# Side-chain preferences of an antibody Fv against a yeast glutaredoxin-domain protein

A leucine in the last helix of the target, a glutaredoxin domain-containing protein from Saccharomycetales, lay where the two chains of the antibody Fv converged. Binder residues rested against it and hydrogen-bonded to its backbone, while others reached the nearby C-terminus and an asparagine-bearing loop. Every structure and binding outcome described here came from computation rather than experiment.

Target sequence: MFEFITSWFKSEPISPKIIEDINSTINSHKVVVYSKTYCPYCKSTKELFGKLNQDFKVVELDNVSDGSVIQRGLKEITGQGTVPNIFINGKQIGGNSDLQSLYSQGKLLGLLA

Starting Fv: VH: QVQLQESGPGLVKPSETLSLTCTVSGFSIGYGQSHWVRQAPGKGLEWLGVILNEDFAVYNTPFTSRLTISVDTSKNQFSLKLSSVTAADTAVYYCARPDYSGLMHWGQGTLVTVSS VL: EIVLTQSPDFQSVTPKEKVTITCRASQSVDGILHWYQQKPDQSPKLLIKHASTLQSGIPSRFSGSGSGTDFTLTINSLEAEDAATYYCQQFWDDIGTFGQGTKLEIK

In silico complex, binder last:
């Protein structure tokens, strides 16, 4: 029986607290960007919201001790494990390309209004 | 207390330019979206456009050739100019925008009559 | 161009009744639909944002539902102060199109 070996490779279960904290954050702010400080796509996302005169909450996952667990929690909630991971009005928009696409289609201002 | 107040001439001659200013107090317009809406007498609401900053405004399709919305952040004002007016442009004009909490604030409206 | 059609245009109602107003979009607006109340000689007041989000200070008897093309504003127990004209507004295409309005009067 190889249960000892398989337990070595199991990731820690994502605590309900992490999921609760993510949901609380995305529902407490109009715009939330889960980000890493070195990511060019994250920078582009922040620049777009700046151009639109829109305040946003940013969570820099590389600057928090449980950032990797939060990122796994985001993947569990949304299916997206990458940054930026963007939320508007509590709903996931996706990454930078999804945000830029909404903007170019003339569909972002209504979401931000 | 956040307040919006429309100001400008109440009478405009046909073919001339209608010009209005919204003065905002109690809140900085350097944040969020600033809207113009009008309502012809006895009719419904008609959205005219929105401005975010000096370089970015969106206009309702019928008005793209005649309407300009501008902002002056230093005076905490945003403005509307509608060129080549006709009697169909007679309406109560409202300015509107959210505050920091997202609560929408509206001016009391100003009637503009287009008449010779 | 997106057109919003409200039903009914006018309704005379008794206090404490449940009132339902509908708004139909000519094409999908997803959830980007808002409801406004306007009393005579007053500015419009935002009641509901994004189909179902009740705004701060608005009584809980107001609720909104729907997505896509079909939306409903419900007043669960009408009060005399609710006599007004109600407008839906979509902002899906970054153009803030209004419906034609629904006038509620109290018997």
């Amino acid at each position: 029986m190889f249960e000892f070996i398989t337990s070595w490779f199991k990731s820690e279960p994502i605590s309900p607290k992490i999921i609760e904290d993510i949901n609380s954050t995305i529902n407490s702010h109009k715009v939330v960007v889960y980000s890493k400080t070195y990511c060019p796509y994250c920078k582009s996302t922040k620049e777009l919201f700046g151009k639109l005169n829109q305040d946003f909450k940013v969570v820099e996952l590389d600057n928090v001790s449980d950032g990797s667990v939060i990122q796994r929690g985001l993947k569990e909630i949304t299916g997206q494990g990458t940054v930026p991971n963007i939320f508007i009005n509590g709903k996931q928009i996706g990454g930078n390309s999804d945000l830029q696409s909404l903007y170019s289609q003339g569909k972002l201002l209504g979401l931000l209004a | 207390q956040v307040q919006l107040q429309e100001s400008g001439p109440g009478l405009v001659k046909p073919s001339e330019t209608l010009s209005l200013t919204c003065t905002v107090s109690g809140f900085s317009i350097g944040y969020g979206q600033s809207h113009w809406v009008r309502q012809a007498p006895g009719k419904g609401l008609e959205w005219l456009g929105v401005i975010l900053n000096e370089d970015f405004a969106v206009y309702n399709t019928p008005f793209t050739s005649r309407l300009t919305i501008s902002v002056d952040t230093s005076k905490n004002q945003f403005s509307l100019k509608l060129s080549s007016v006709t009697a169909a442009d007679t309406a109560v004009y409202y300015c509107a925008r959210p505050d920091y909490s997202g609560l929408m604030h509206w001016g009391q409206g100003t009637l503009v009559t287009v008449s010779s | 161009e997106i057109v919003l059609t409200q039903s009914p245009d006018f309704q005379s109602v008794t206090p404490k009744e449940k009132v339902t107003i509908t708004c139909r979009a000519s094409q999908s607006v997803d959830g980007i639909l808002h409801w406004y109340q306007q009393k005579p000689d007053q500015s419009p007041k935002l009641l509901i944002k994004h189909a179902s989000t009740l705004q701060s200070g608005i009584p809980s008897r107001f609720s909104g539902s729907g997505s896509g093309t079909d939306f409903t504003l419900t007043i669960n127990s009408l009060e005399a102060e609710d006599a007004a004209t109600y407008y839906c507004q979509q902002f899906w295409d970054d153009i803030g199109t209004f419906g034609q309005g629904t006038k509620l009067e109290i018997k």

Binder residues carry the prefix H: (heavy chain) or L: (light chain), and target residues carry none. Numbering runs sequentially along each chain, not by an antibody scheme. Each round applied its swaps to the current lead, the best design up to that point.

## 1. H:G32->L + H:F56->L

H:G32, in CDR-H1, hydrogen-bonded through its backbone to N53, while H:F56, in CDR-H2, lay against L52, Y103 and L109. The binder with both swaps was predicted to be a far weaker hit than the start. It could not be placed reliably on the target. Crowding at the glycine or loss of aromatic packing may have been responsible.

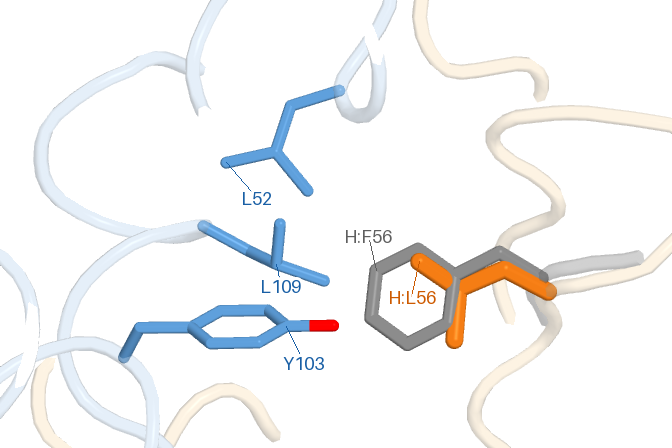
H:F56->L is overlaid on the earlier pose near L52, Y103 and L109, with the old side chain gray, the new one orange and target residues blue. Here and below, any dashes link polar atoms that lie close in one sampled model; the discussion ignores those that don't recur across predictions.

## 2. H:Y31->S + H:F56->D

H:Y31 of CDR-H1 rested on D55, and H:F56 covered the hydrophobic patch around L109. Once both swaps were made, the modelled interaction was severely undermined. No dependable pose emerged. Burying a carboxylate among leucines would be costly, although the missing tyrosine could also have contributed.

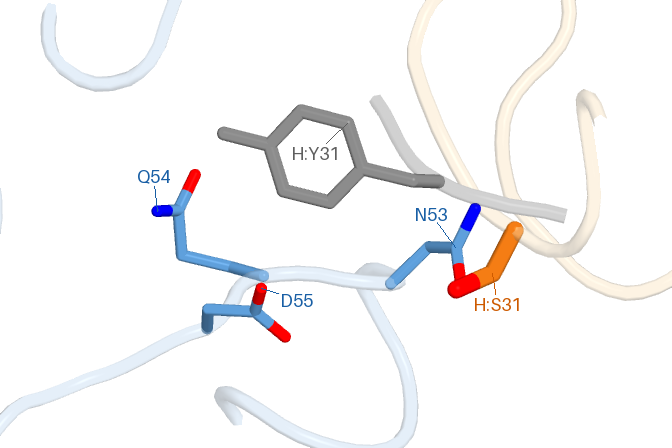
H:Y31->S is overlaid on the earlier pose beside N53, Q54 and D55.

## 3. H:Y31->D

Here the tyrosine lying against D55 was replaced alone. For this swap, predicted binding was lower. The aspartate only grazed N53 and D55, and H:G32 lost a backbone hydrogen bond to N53. Removing the ring probably cost packing, and the new charge may have repelled D55.

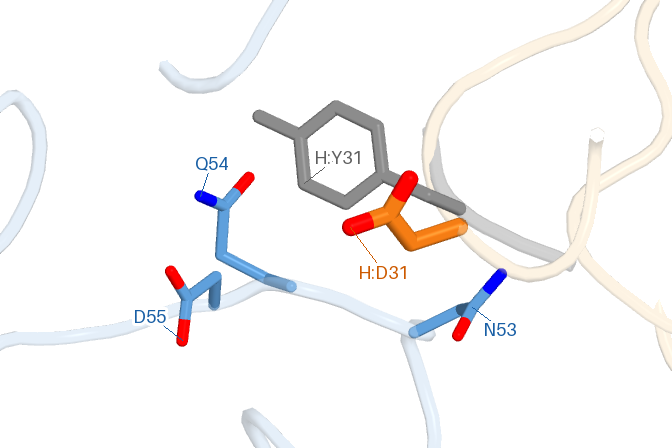
H:Y31->D is shown with N53, Q54 and D55.

## 4. H:I29->D

H:I29, in CDR-H1, made only marginal contact with N53. With aspartate there, affinity was expected to fall sharply. The complex had no convincing arrangement, which so slight a contact could not explain. The isoleucine may instead have anchored the loop in the antibody's core.

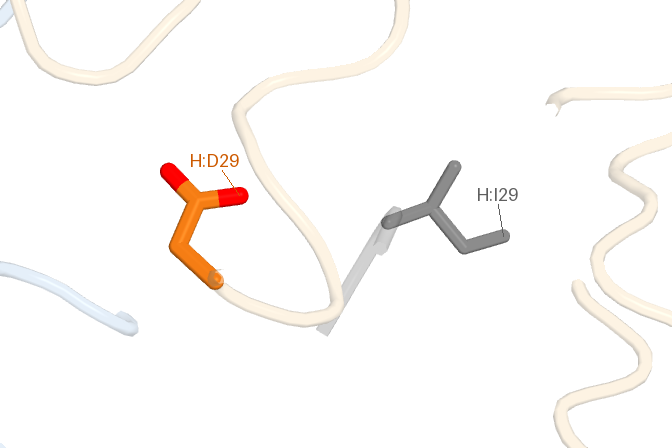
H:I29->D is overlaid on the earlier pose, with no target residue near enough to draw.

## 5. H:G32->S + H:Q33->I

H:G32 bonded backbone to backbone with N53, while its neighbour H:Q33 hydrogen-bonded to the L109 backbone and leaned on A113. This variant was computed to be a much weaker hit than the current lead. Its position on the target was unresolved. Either an added side chain or a β-branched one might have distorted CDR-H1.

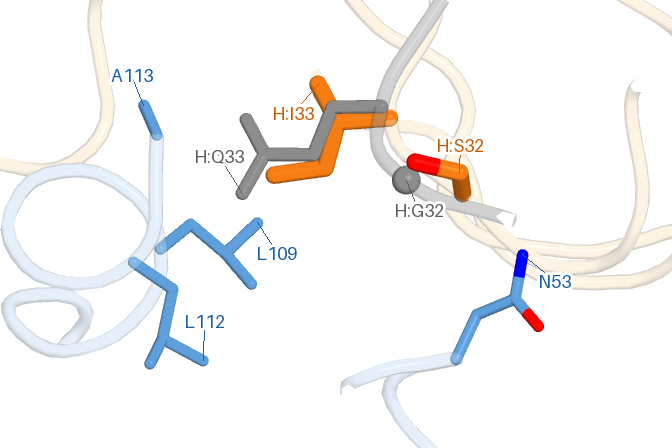
H:G32->S + H:Q33->I is overlaid on the earlier pose with N53, L109, L112 and A113.

## 6. H:L52->V

H:L52, in CDR-H2, sat against the target's L52 and L109. Once it was shortened to valine, the predicted interaction was strengthened, and the variant became the current lead.

Valine kept both leucine contacts and added packing and a backbone hydrogen bond with N53, while H:Q33 settled against L109. In exchange, H:G32 lost a hydrogen bond to N53, and L:I32 drew away from G110 and L111. The smaller hydrophobe plausibly let the heavy chain seat more closely.

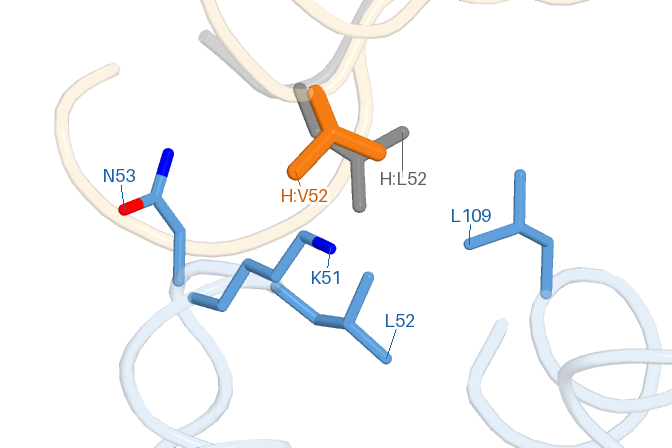
H:L52->V is shown with the target's K51, L52, N53 and L109.

## 7. H:G30->L + L:D94->F

H:G30 of CDR-H1 now only brushed N53. L:D94, in CDR-L3, nestled against G106, K107 and L109 and hydrogen-bonded along the backbone from G106 to G110. For this pair, predicted binding was far lower, and no trustworthy pose was found. Aspartate suits the exposed amides at the start of a helix, so losing that cap was the likelier cause, though it was not isolated.

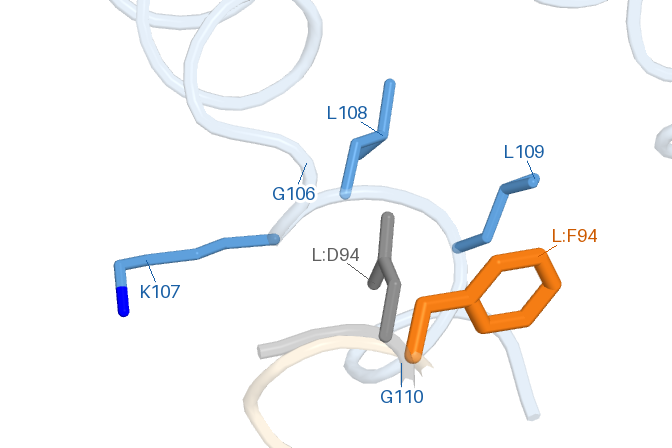
L:D94->F is shown against G106 through G110.

## 8. H:Q33->L + H:L103->K

H:Q33 engaged L109 and A113, whereas H:L103, in CDR-H3, had no persistent target contact. With both swaps, affinity was expected to drop steeply. The binding geometry was uncertain. Leucine could not replace glutamine's hydrogen bond, and lysine may have unsettled the antibody's own packing.

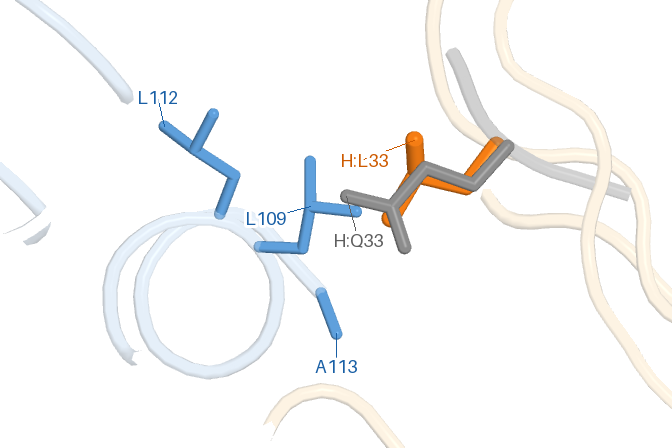
H:Q33->L is shown near L109, L112 and A113.

## 9. L:W92->Y + L:D94->F

In CDR-L3, L:W92 lay along K107 and L:D94 capped the final helix. The binder with these swaps was a far weaker predicted hit than the current lead. It adopted no credible pose. The echo of round 7 pointed to the aspartate, without excluding a cost from the smaller ring at L:92.

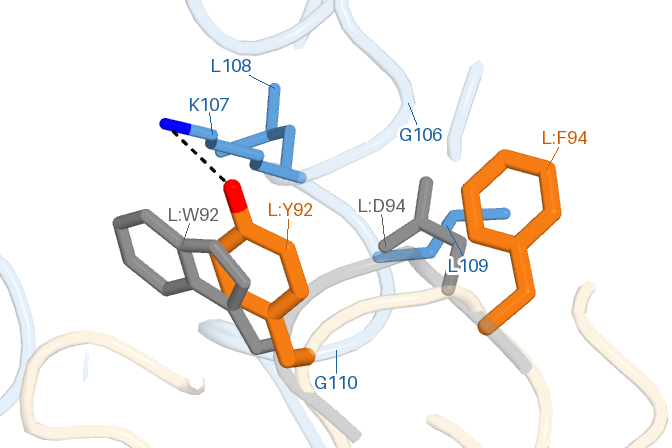
L:W92->Y + L:D94->F is shown with G106 through G110.

## 10. H:Q33->P + H:V52->I

Both original residues touched L109, with H:Q33 also reaching A113 and H:V52 reaching L52 and N53. Once they were swapped, the computed interaction was badly undermined. New contacts could not be assigned with confidence. Proline may have strained CDR-H1, or isoleucine's extra carbon may have spoiled a close fit.

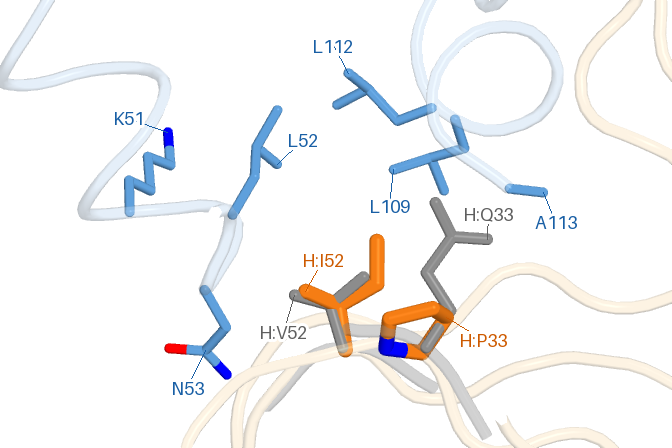
H:Q33->P + H:V52->I is overlaid on the earlier pose with K51, L52, N53, L109, L112 and A113.

## 11. H:G30->T + H:Q33->M

H:G30 skimmed N53, while H:Q33 combined its bond to the L109 backbone with packing against L109 and A113. For these swaps, predicted binding was roughly steady, and the current lead was retained.

Methionine kept the packing without the hydrogen bond, H:T30 gained a backbone hydrogen bond to N53, and L:I32 returned to G110 and L111. A flexible, unbranched chain thus seemed acceptable at H:33, though the other gains may have masked a cost.

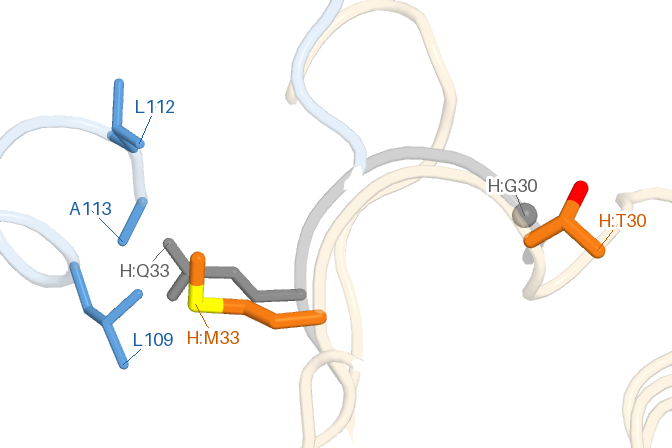
H:G30->T + H:Q33->M is shown with L109, L112 and A113.

## 12. H:Y100->E + L:K49->R

H:Y100, in CDR-H3, scarcely reached D55. The framework residue L:K49 hydrogen-bonded to the A113 backbone, close to the like-charged K30. With both swaps, affinity was expected to hold about steady, and neither was carried forward.

Glutamate made no lasting contact. Arginine kept the A113 bond and added one to N89, and L:I32 regained L111. The charge near K30 remained, however, perhaps limiting any benefit.

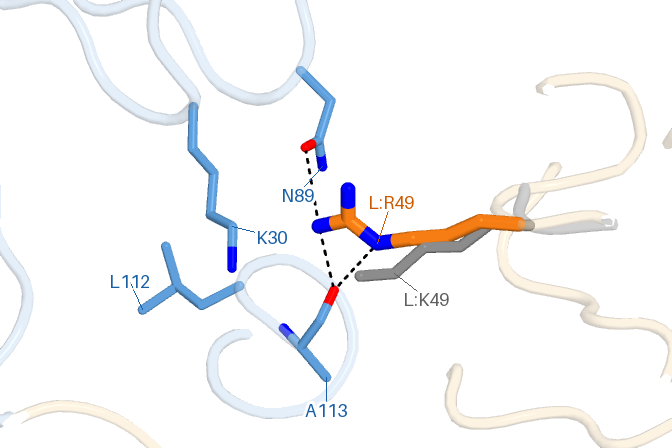
L:K49->R is shown among K30, N89, L112 and A113.

## 13. H:G30->D + L:G31->T

H:G30 lay just within reach of N53, and L:G31, in CDR-L1, had no stable target contact. The binder with both swaps was predicted to be a stronger hit and became the current lead.

H:D30 only grazed N53, as L:T31 did K91, while L:I32 recovered its packing against L111. These contacts explained little. Replacing flexible glycines may have steadied one or both loops.

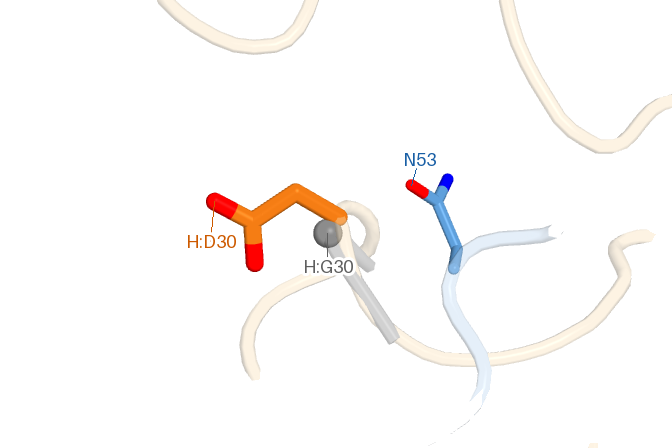
H:G30->D is shown beside N53.

## 14. H:V52->I + L:I32->Y

H:V52 fitted against L52, N53 and L109, and L:I32 of CDR-L1 against G110 and L111. Once both were enlarged, the modelled interaction was greatly undermined. No well-defined complex remained. Overfilling either site was plausible, particularly as tyrosine is much bulkier than isoleucine.

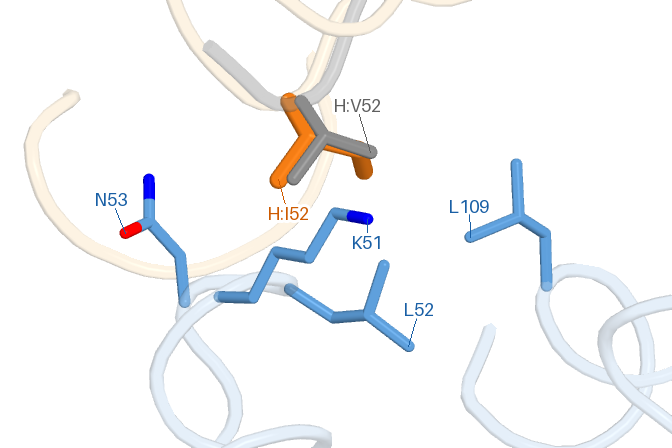
H:V52->I is shown with K51, L52, N53 and L109.

## 15. H:Q33->L + L:H50->S

H:Q33 still held L109 and A113, while L:H50, in CDR-L2, lightly touched N89, L111 and A113. For this combination, computed binding was much lower.

Leucine hardly reached L109, serine had no consistent contact, and H:V52 lost its packing against N53. Given round 11, leucine's branched shape may have mattered more than the missing hydrogen bond, although losing the histidine could have shared the blame.

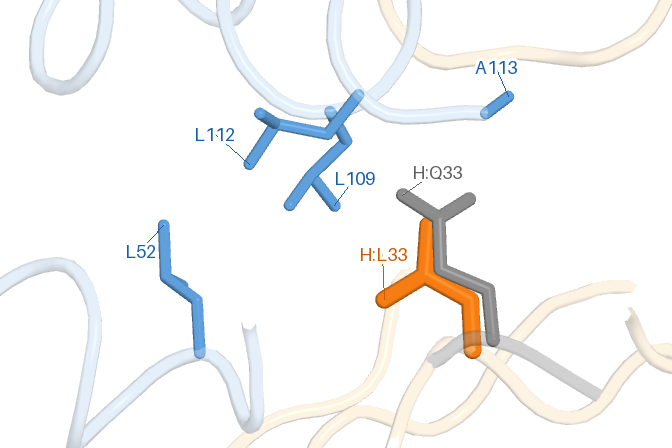
H:Q33->L is shown with L52, L109, L112 and A113.

## 16. H:D30->K + L:F91->Y

H:D30 made glancing contact with N53, and L:F91, in CDR-L3, covered G110 and A113. With both swaps, affinity was expected to rise, and the variant became the current lead.

Tyrosine extended the ring's contacts to L109, H:K30 formed a backbone hydrogen bond to N53, and L:H50 bonded to the A113 backbone. H:Y31 shifted from D55 to N53, H:G32 lost its backbone pairing with N53, and H:Q33 left A113. Fuller coverage of L109 or a better-seated CDR-H1 could have accounted for the gain.

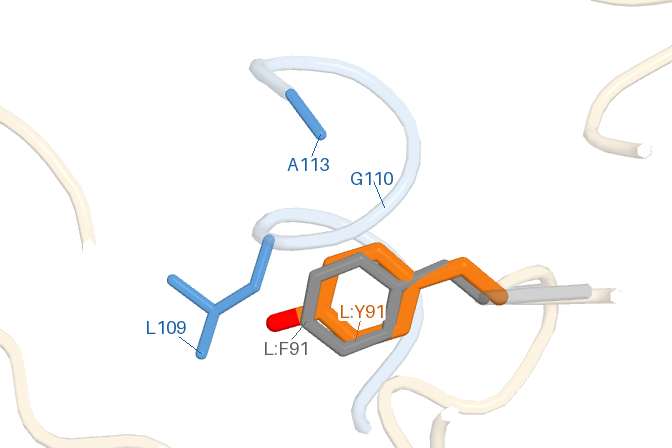
L:F91->Y is shown against L109, G110 and A113.

## The resulting design and the target's preferences

The round 16 variant was the best overall, with predicted binding far better than that of the start. Its net changes were H:G30->K + H:L52->V + L:G31->T + L:F91->Y. Its interface, modelled with moderate confidence, also included a salt bridge between L:D30 and K91.

Final Fv: VH: QVQLQESGPGLVKPSETLSLTCTVSGFSIKYGQSHWVRQAPGKGLEWLGVIVNEDFAVYNTPFTSRLTISVDTSKNQFSLKLSSVTAADTAVYYCARPDYSGLMHWGQGTLVTVSS VL: EIVLTQSPDFQSVTPKEKVTITCRASQSVDTILHWYQQKPDQSPKLLIKHASTLQSGIPSRFSGSGSGTDFTLTINSLEAEDAATYYCQQYWDDIGTFGQGTKLEIK

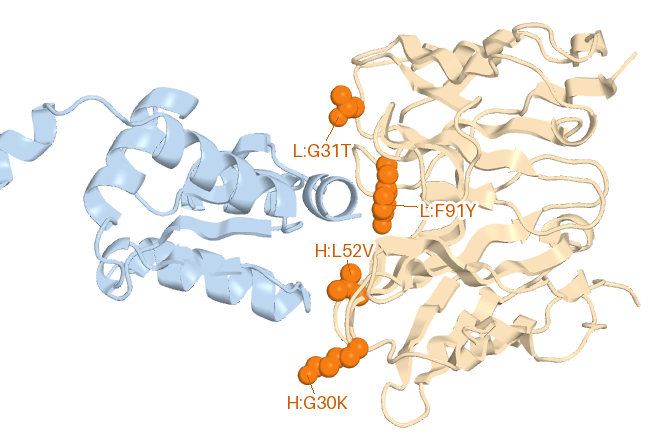
The final complex is shown with the target pale blue, the binder pale orange and the side chains differing from the start as orange spheres.

The predictions favored a binder that closely surrounded L109. This meant a compact valine at H:52, aromatic rings at H:56 and L:91, and an unbranched glutamine, or possibly methionine, at H:33. They also favored aspartate at L:94 to cap the helix, with tryptophan at L:92 and isoleucine at L:32 alongside. Near N53, they favored keeping H:I29, H:Y31 and probably H:G32, whereas H:30 accepted either charge.

The clearest changes to avoid, each tested alone, were aspartate at H:29 and at H:31. Paired swaps argued less directly against leucine, isoleucine or proline at H:33, extra bulk at H:52 or L:32, loss of the H:56 ring, and phenylalanine in place of the capping L:D94.